Scientist: The surface this binder covers on a flavodoxin from Bacillales combines acidic side chains on helices with a patch of exposed methionine, tryptophan and tyrosine.

The target sequence is MAKIVIAYASMSGNTEEIADLLKESIVPFEHEIEVLEIEQMDVNDLLDYDGILIGSYTWGDGDLPYETDDFYEDLLTLDLTGKKAAVFGSGDHAYPKFCAAVDLLEERLKECNAELIQDGLKVELTPETQEEIDHCVDFAVNFASKIGD

The starting binder is QSLEELREEFYRRVREALAAVGTPELKAKFQQLRAARRDYMHRLMSLIQEKQAAGKGLDDPELAALWEEVNETMAFYKEVGDYLRAAIAEQDQ

Structure prediction before any mutation:
């Protein structure tokens, strides 16, 4: 049993729906799971967890949204050595740089010495089709199985 | 609180944080600025979402003006935030 945080920022509810689906998919692994909004947390809270899932939507021309930009900068104060992490996000292919916030957060987590244990999950808006839902479930299951190692 | 009041509070907190550079109060003033910015941005995004739910698109001048205000505020805050973080780092050395 490990302690996992899912920390997310969501504007229209899209990223929140992804976070909820990830949480529900991890439940069978019997880890301790907390779901938190990035705006409401101190980056030092991350040090309490074994597994870290960070989720964000992408803003404007490939930028971090207002909820995550201070968090992104604050991450530079942490050493996440020994922590396993992955990133997820919602985007819209109508805009350039689809899900660029995922890429930015992955790079920052590497700078903080976290182990990125899988590729980021990038979702068009919200998972609606069974194929899209299965992709999110597979991402969550893979993460939860690796935290247990 | 109205959008105008939140906008005024945000700019007031910017001025207060900038004036606090070089003083022990800088970190606390920056935290107050962060909170004011969140409240202001939440209100702007809420107004945008209301118009989108009412079926408005980017050809609506009010929705376009709200998006412009969001983008301008984020660009401005990035500049201020970068400066204030650098100032905090210098004080901690």
């Amino acid at each position: 049993m490990a302690k996992i945080v899912i920390a997310y920022a969501s504007m229209s509810g899209n990223t929140e729906e992804i976070a909820d689906l990830l949480k529900e998919s991890i439940v069978p692994f019997e880890h301790e799971i907390e779901v938190l909004e990035i705006e409401q947390m101190d980056v030092n809270d991350l040090l309490d967890y074994d597994g870290i899932l960070i989720g964000s939507y992408t803003w404007g021309d490939g930028d971090l949204p207002y909820e995550t930009d201070d968090f992104y900068e604050d991450l530079l104060t942490l050493d996440l050595t020994g922590k396993k992490a992955a990133v997820f996000g919602s985007g819209d292919h109508a805009y350039p740089k689809f899900c660029a916030a995922v890429d930015l957060l992955e790079e920052r987590l590497k700078e903080c010495n976290a182990e990125l244990i899988q590729d980021g999950l990038k979702v068009e808006l919200t998972p609606e089709t069974q194929e899209e839902i299965d992709h999110c479930v597979d991402f969550a299951v893979n993460f939860a199985s690796k935290i247990g190692d | 609180q109205s959008l105008e009041e939140l906008r005024e509070e945000f700019y007031r907190r910017v001025r207060e944080a900038l004036a606090a550079v070089g003083t022990p109060e800088l970190k606390a003033k920056f935290q107050q600025l962060r909170a004011a910015r969140r409240d202001y941005m939440h209100r702007l995004m809420s107004l945008i979402q209301e118009k989108q739910a009412a079926g408005k698109g980017l050809d609506d001048p009010e929705l376009a003006a709200l998006w412009e205000e969001v983008n301008e505020t984020m660009a401005f805050y990035k500049e201020v935030g970068d400066y204030l973080r650098a100032a905090i780092a210098e004080q901690d050395q």

How do they meet?

Colleague: All structures and binding effects here are computed, not measured. The binder's second and third helices lie across the target's loop residues M11 and W59 and its helical residues E39, Y66, D69, D70, E73 and D74. Each round changes the best binder so far, the reference.

Scientist: Does Q32R cost us anything in binding?

Colleague: No, it is predicted to gain binding, and it carries forward. Neither side chain at this second-helix position steadily touches the target, so contacts don't explain the gain.

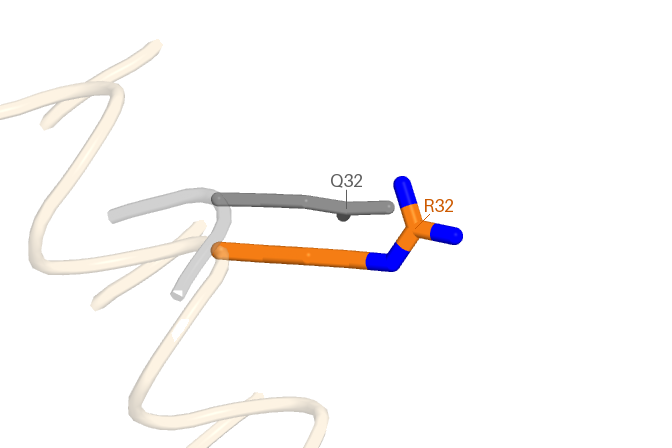
Q32R, with the old side chain gray and the new orange; target residues, blue in the close-ups, are too distant to appear here. Each close-up shows one of several predicted models, with close polar atoms joined by dashes; the description keeps to bonds found in a majority of the models.

Scientist: Does R37K/Y77N leave binding intact?

Colleague: No, it impairs predicted binding. K37 keeps the salt bridges to the target's D69 and D70 but stops packing against its Y66. On the third helix, N77 loses tyrosine's hydrogen bond and packing with D70 and only grazes D69. The binder's R85 also loses its bridge to D70. Either change could be responsible.

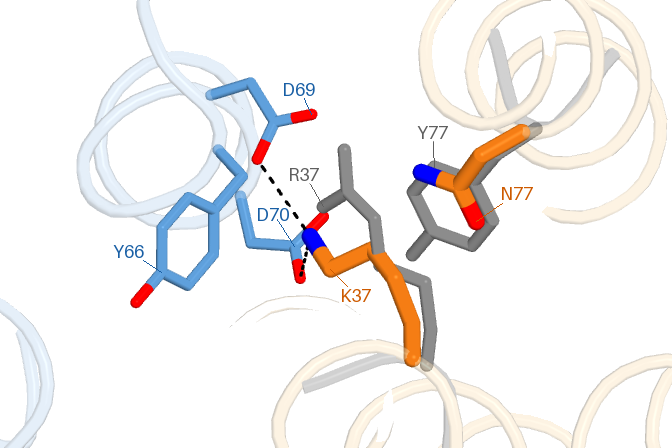
R37K/Y77N beside the target's Y66, D69 and D70.

Scientist: Does W67L do anything to binding at all?

Colleague: Yes, it strengthens modelled binding and joins the reference. Leucine, like tryptophan, rests against the target's W59. The binder's N71 now hydrogen-bonds to W59, while its M45 and Q49 gain packing on the target's Y66 and M11, respectively. Perhaps the neighbors settle closer.

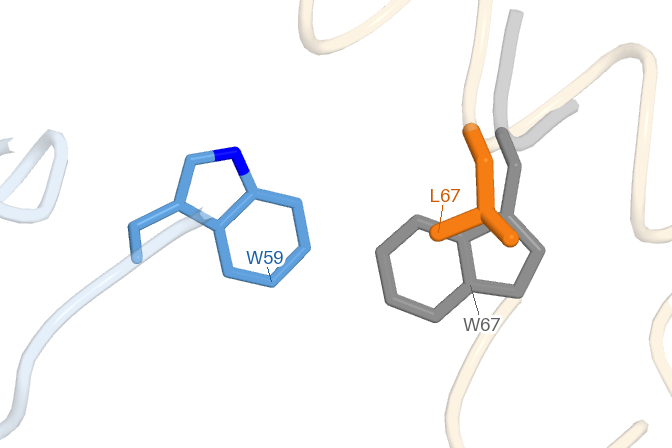
W67L beside the target's W59.

Scientist: Does Y77K give better affinity than the reference?

Colleague: No, far poorer predicted affinity. Tyrosine lies against the target's D70 and hydrogen-bonds to it. With lysine the complex can't be placed reliably, so its contacts are unknown. A positive charge appears to be no substitute for that ring and hydroxyl.

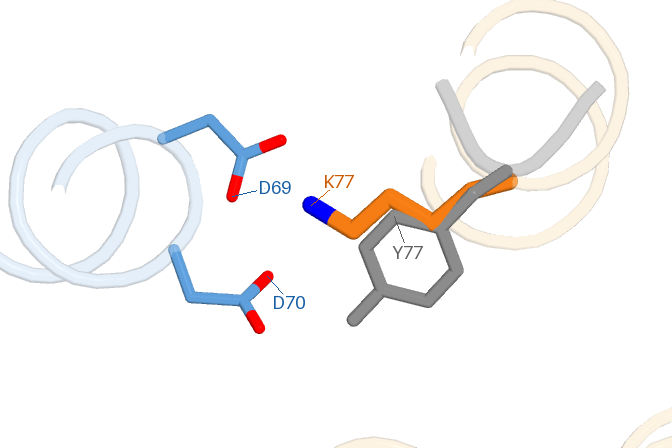
Y77K laid onto the earlier design's pose, near the target's D69 and D70.

Scientist: Does R34K/R85M cost us any binding?

Colleague: Yes, a large loss is predicted. K34 still touches the target's D70 and bridges to its D74, and M85 still packs against its E73, but both salt bridges to D70 disappear. That may be the cause, though the two changes can't be separated.

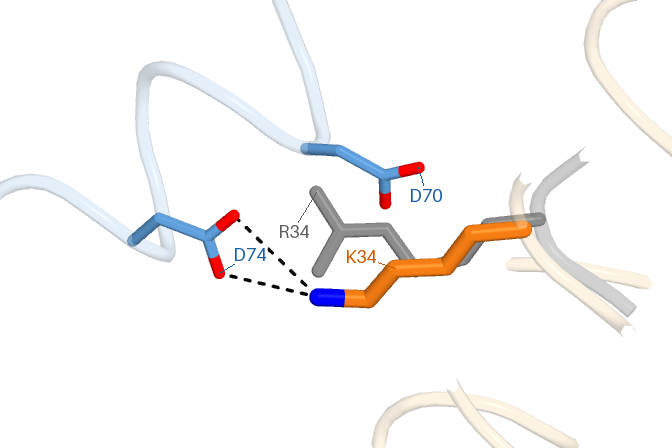
R34K beside the target's D70 and D74.

Scientist: Does R37K alone leave binding intact?

Colleague: Yes, and it improves the prediction, so it stays. Lysine gives up packing on the target's Y66 but keeps the hydrogen bond to its backbone, and bridges to both D69 and D70, where this reference's arginine reaches only D69. The binder's M74 shifts from the target's W59 to D69. This points to Y77N as the earlier liability, although the reference has since changed.

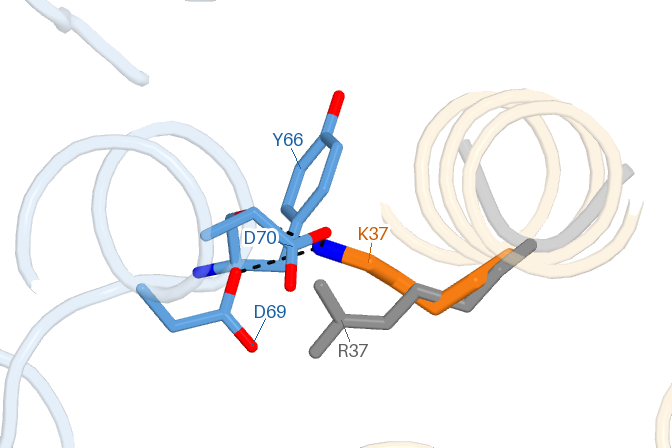
R37K beside the target's Y66, D69 and D70.

Scientist: Does Q49M/D82H do anything to binding?

Colleague: Yes, the pair is predicted to strengthen it, and both are kept. M49 trades a hydrogen bond to the backbone of the target's M11 for purely nonpolar packing on that residue. H82 hydrogen-bonds to the target's E73, replacing an aspartate that sat near a like charge. Both make chemical sense, but neither can take the credit alone. The binder's K78 also gains packing on the target's D69, while K37 loses its bridge there and H42 its hydrogen bond to the target's Y66.

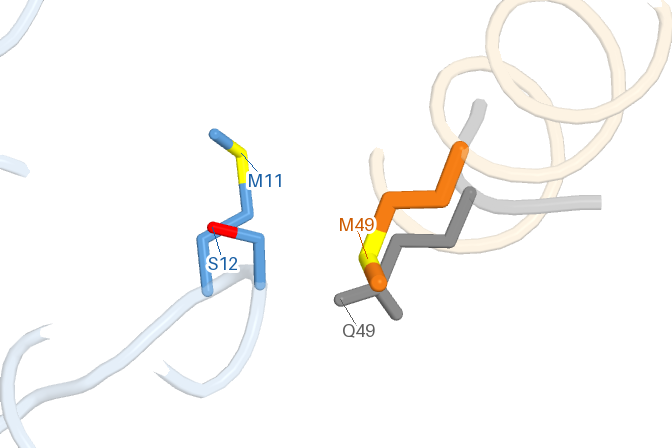
Q49M beside the target's M11 and S12.

Scientist: Does M41I/N71I give better affinity than the reference?

Colleague: No, computed affinity is far poorer. Isoleucine at 41 still meets the target's Y66, but at 71 it cannot make asparagine's hydrogen bond to the target's W59 and has no lasting contact. New polar links, from the binder's H42 and K78 to the target's E39 and D69, don't compensate.

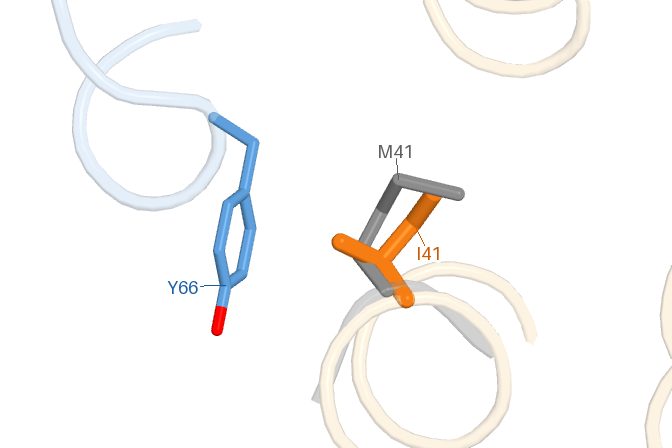
M41I beside the target's Y66.

Scientist: Does R85Q cost us anything?

Colleague: Yes, predicted binding is lost. From the third helix, arginine bridges to the target's D70 and D74 and lies along its E73. Neutral glutamine manages only a hydrogen bond to D74, so the missing charge and reach probably matter.

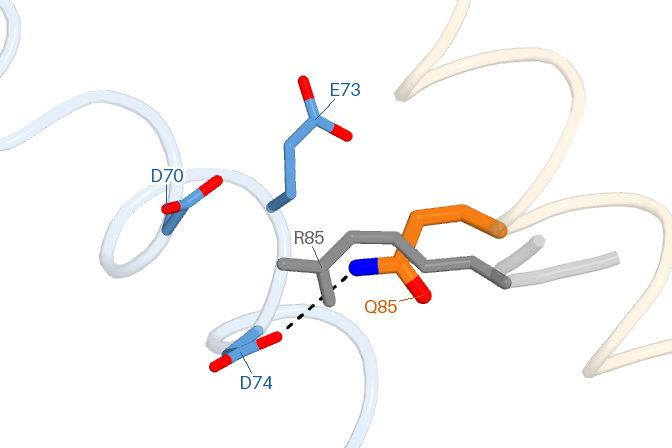
R85Q beside the target's D70, E73 and D74.

Scientist: Does R34F leave binding intact?

Colleague: No, it is expected to impair it severely. Phenylalanine still packs against the target's D70, but the salt bridges to D70 and D74 are gone. This second-helix position seems to need charge pairing as well as bulk.

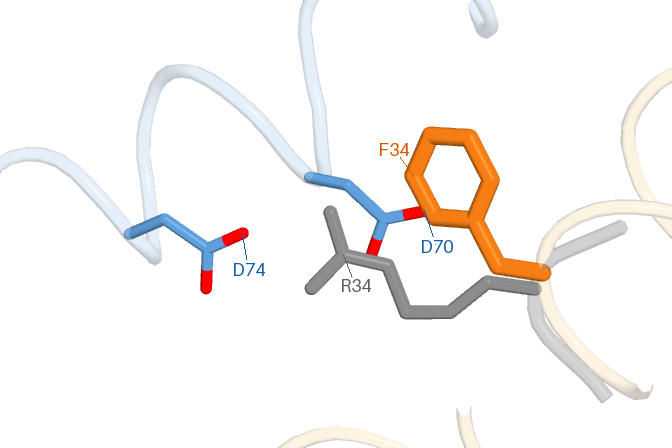
R34F beside the target's D70 and D74.

Scientist: Does R38M do anything to binding?

Colleague: Not really, it's predicted to be neutral, so R38 stays. Arginine packs against the target's E39 without a salt bridge, which may make its charge dispensable. Methionine also reaches the target's Y66 and E67, with no evident benefit.

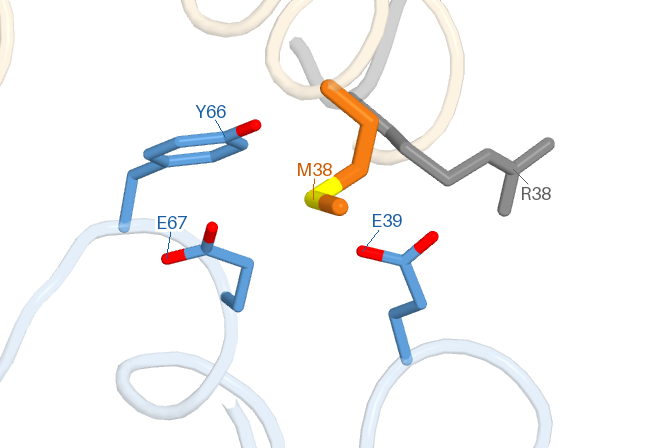
R38M beside the target's E39, Y66 and E67.

Scientist: Does M41I by itself give better affinity?

Colleague: No, poorer predicted affinity. Both side chains touch the target's Y66, so the contacts don't show why; flexible methionine may fit the ring better than branched isoleucine. The loss is smaller than with M41I/N71I, suggesting that N71I does additional harm.

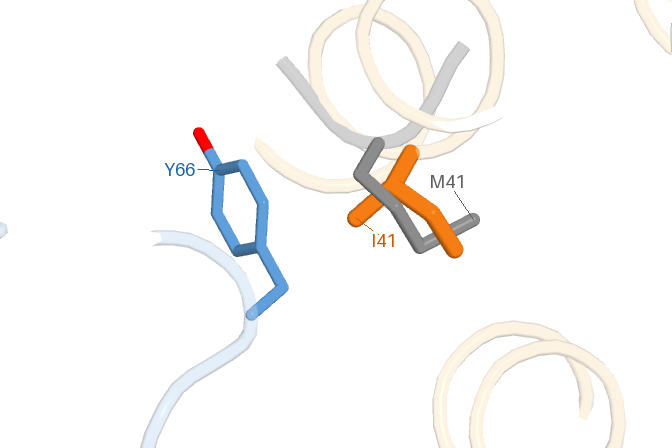
M41I, as a single change, beside the target's Y66.

Scientist: Does L67Y cost us binding?

Colleague: No cost; modelled binding holds, and without a gain leucine remains. Either one packs against the target's W59. Since tyrosine matches leucine while tryptophan does worse, there may be room for a single ring but less for a fused pair.

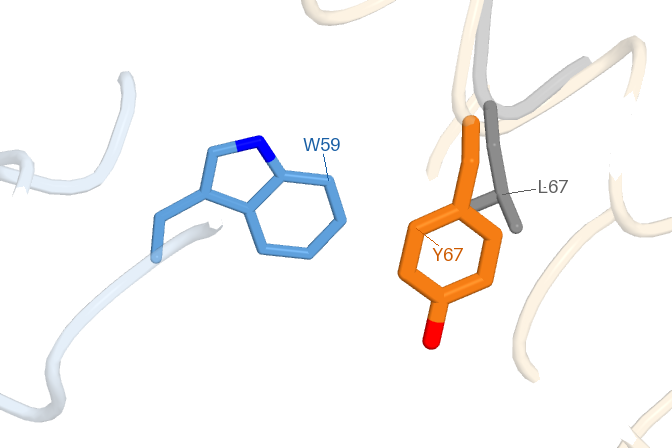
L67Y beside the target's W59.

Scientist: Does K37L/L67Q leave binding intact?

Colleague: No, it impairs computed binding. L37 loses steady contact altogether, including lysine's hydrogen bond to the backbone of the target's Y66 and its bridge to D70. Q67 still touches the target's W59, but with a more polar side chain. Both could contribute.

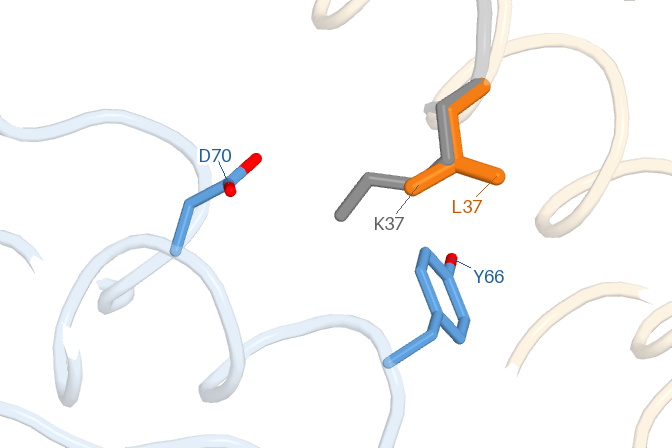
K37L beside the target's Y66 and D70.

Scientist: Does M74E/K78E do anything to binding?

Colleague: Yes, it greatly weakens predicted binding. Both original third-helix residues pack against the target's D69. E74 keeps methionine's contact with the target's Y66 but puts a negative charge near D69, and E78 no longer holds a contact. The binder's K37 also switches from D70 to D69. Repulsion from this acidic surface is a likely reason.

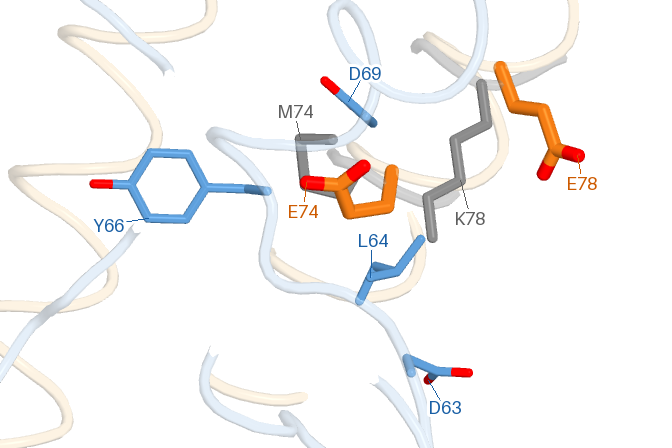
M74E/K78E near the target's D63, L64, Y66 and D69.

Scientist: Does R38F give better affinity than the reference?

Colleague: No, about equal predicted affinity, so it isn't adopted. Phenylalanine keeps the contact with the target's E39 and adds its Y66, which the binder's H42 now also packs against and hydrogen-bonds to. As with methionine, extra contacts bring no clear gain.

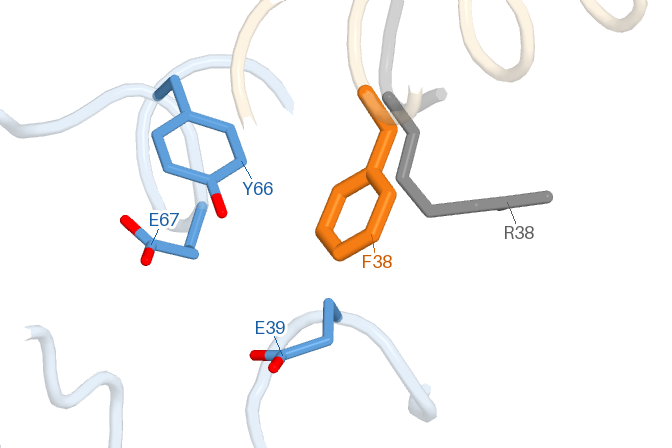
R38F beside the target's E39, Y66 and E67.

Scientist: Does R85A cost us anything?

Colleague: Yes, binding drops in the prediction. Alanine is too short to reach the target's D70, E73 or D74. As with glutamine, the binder's K37 regains its bridge to the target's D69 and K78 loses its packing there, an exchange that apparently can't replace the arginine.

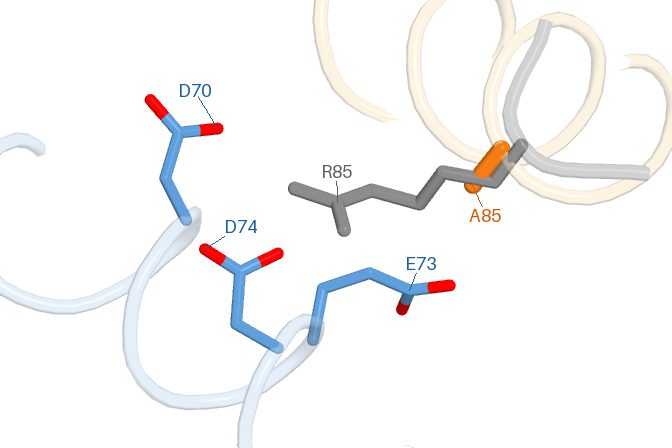
R85A near the target's D70, E73 and D74.

Scientist: Does N71Q/Y77A leave binding intact?

Colleague: No, the predicted damage is large. Q71 keeps an amide but loses the hydrogen bond to the target's W59, perhaps because it is longer. A77 loses all of tyrosine's hold on the target's D70, and the binder's K37 loses its bond to the target's Y66 backbone. The blame can't be divided between the changes.

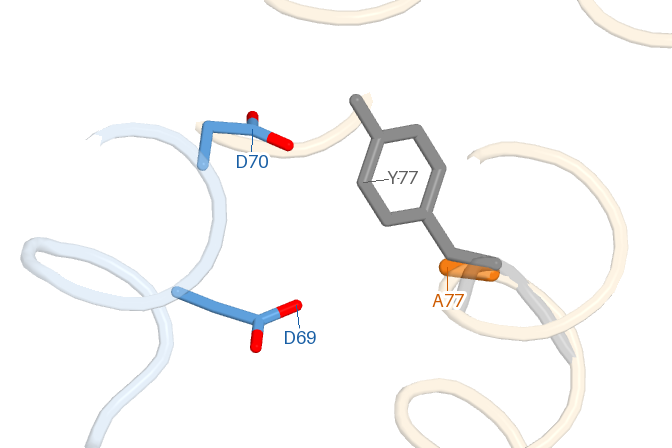
Y77A near the target's D69 and D70.

Scientist: Which design comes out best overall?

Colleague: The one carrying Q32R/R37K/Q49M/W67L/D82H. Its predicted binding is far better than the starting binder's, and its interface is modelled with confidence.

Its sequence is QSLEELREEFYRRVREALAAVGTPELKAKFQRLRAAKRDYMHRLMSLIMEKQAAGKGLDDPELAALLEEVNETMAFYKEVGHYLRAAIAEQDQ

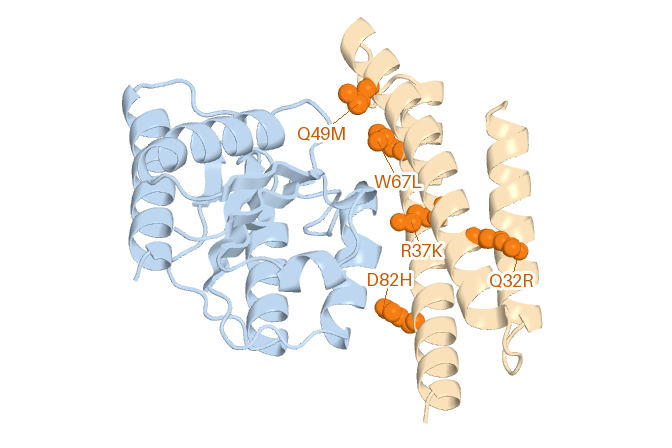
The final complex, target pale blue and binder pale orange, with side chains that differ from the start as orange spheres.

Scientist: So what does this target want from a binder?

Colleague: The predictions favor a binder that surrounds the target's D70. That means arginines at 34 and 85, bridging to D70 and D74, lysine at 37, and tyrosine at 77 for packing and a hydrogen bond.

Over the target's M11, W59 and Y66, they favor nonpolar packing from the binder's M41, M45, V70 and M74, although M45 and V70 are never varied. Position 67 takes leucine or tyrosine, and N71 supplies a hydrogen bond to W59. The binder's M49 and H82 are supported only as a pair, and R32 helps for reasons unexplained. Position 38 accepts arginine, methionine or phenylalanine.

The predictions argue against neutral replacements for the salt-bridging residues, losing Y77, isoleucine at 41, tryptophan at 67, and adding acids opposite the target's D69.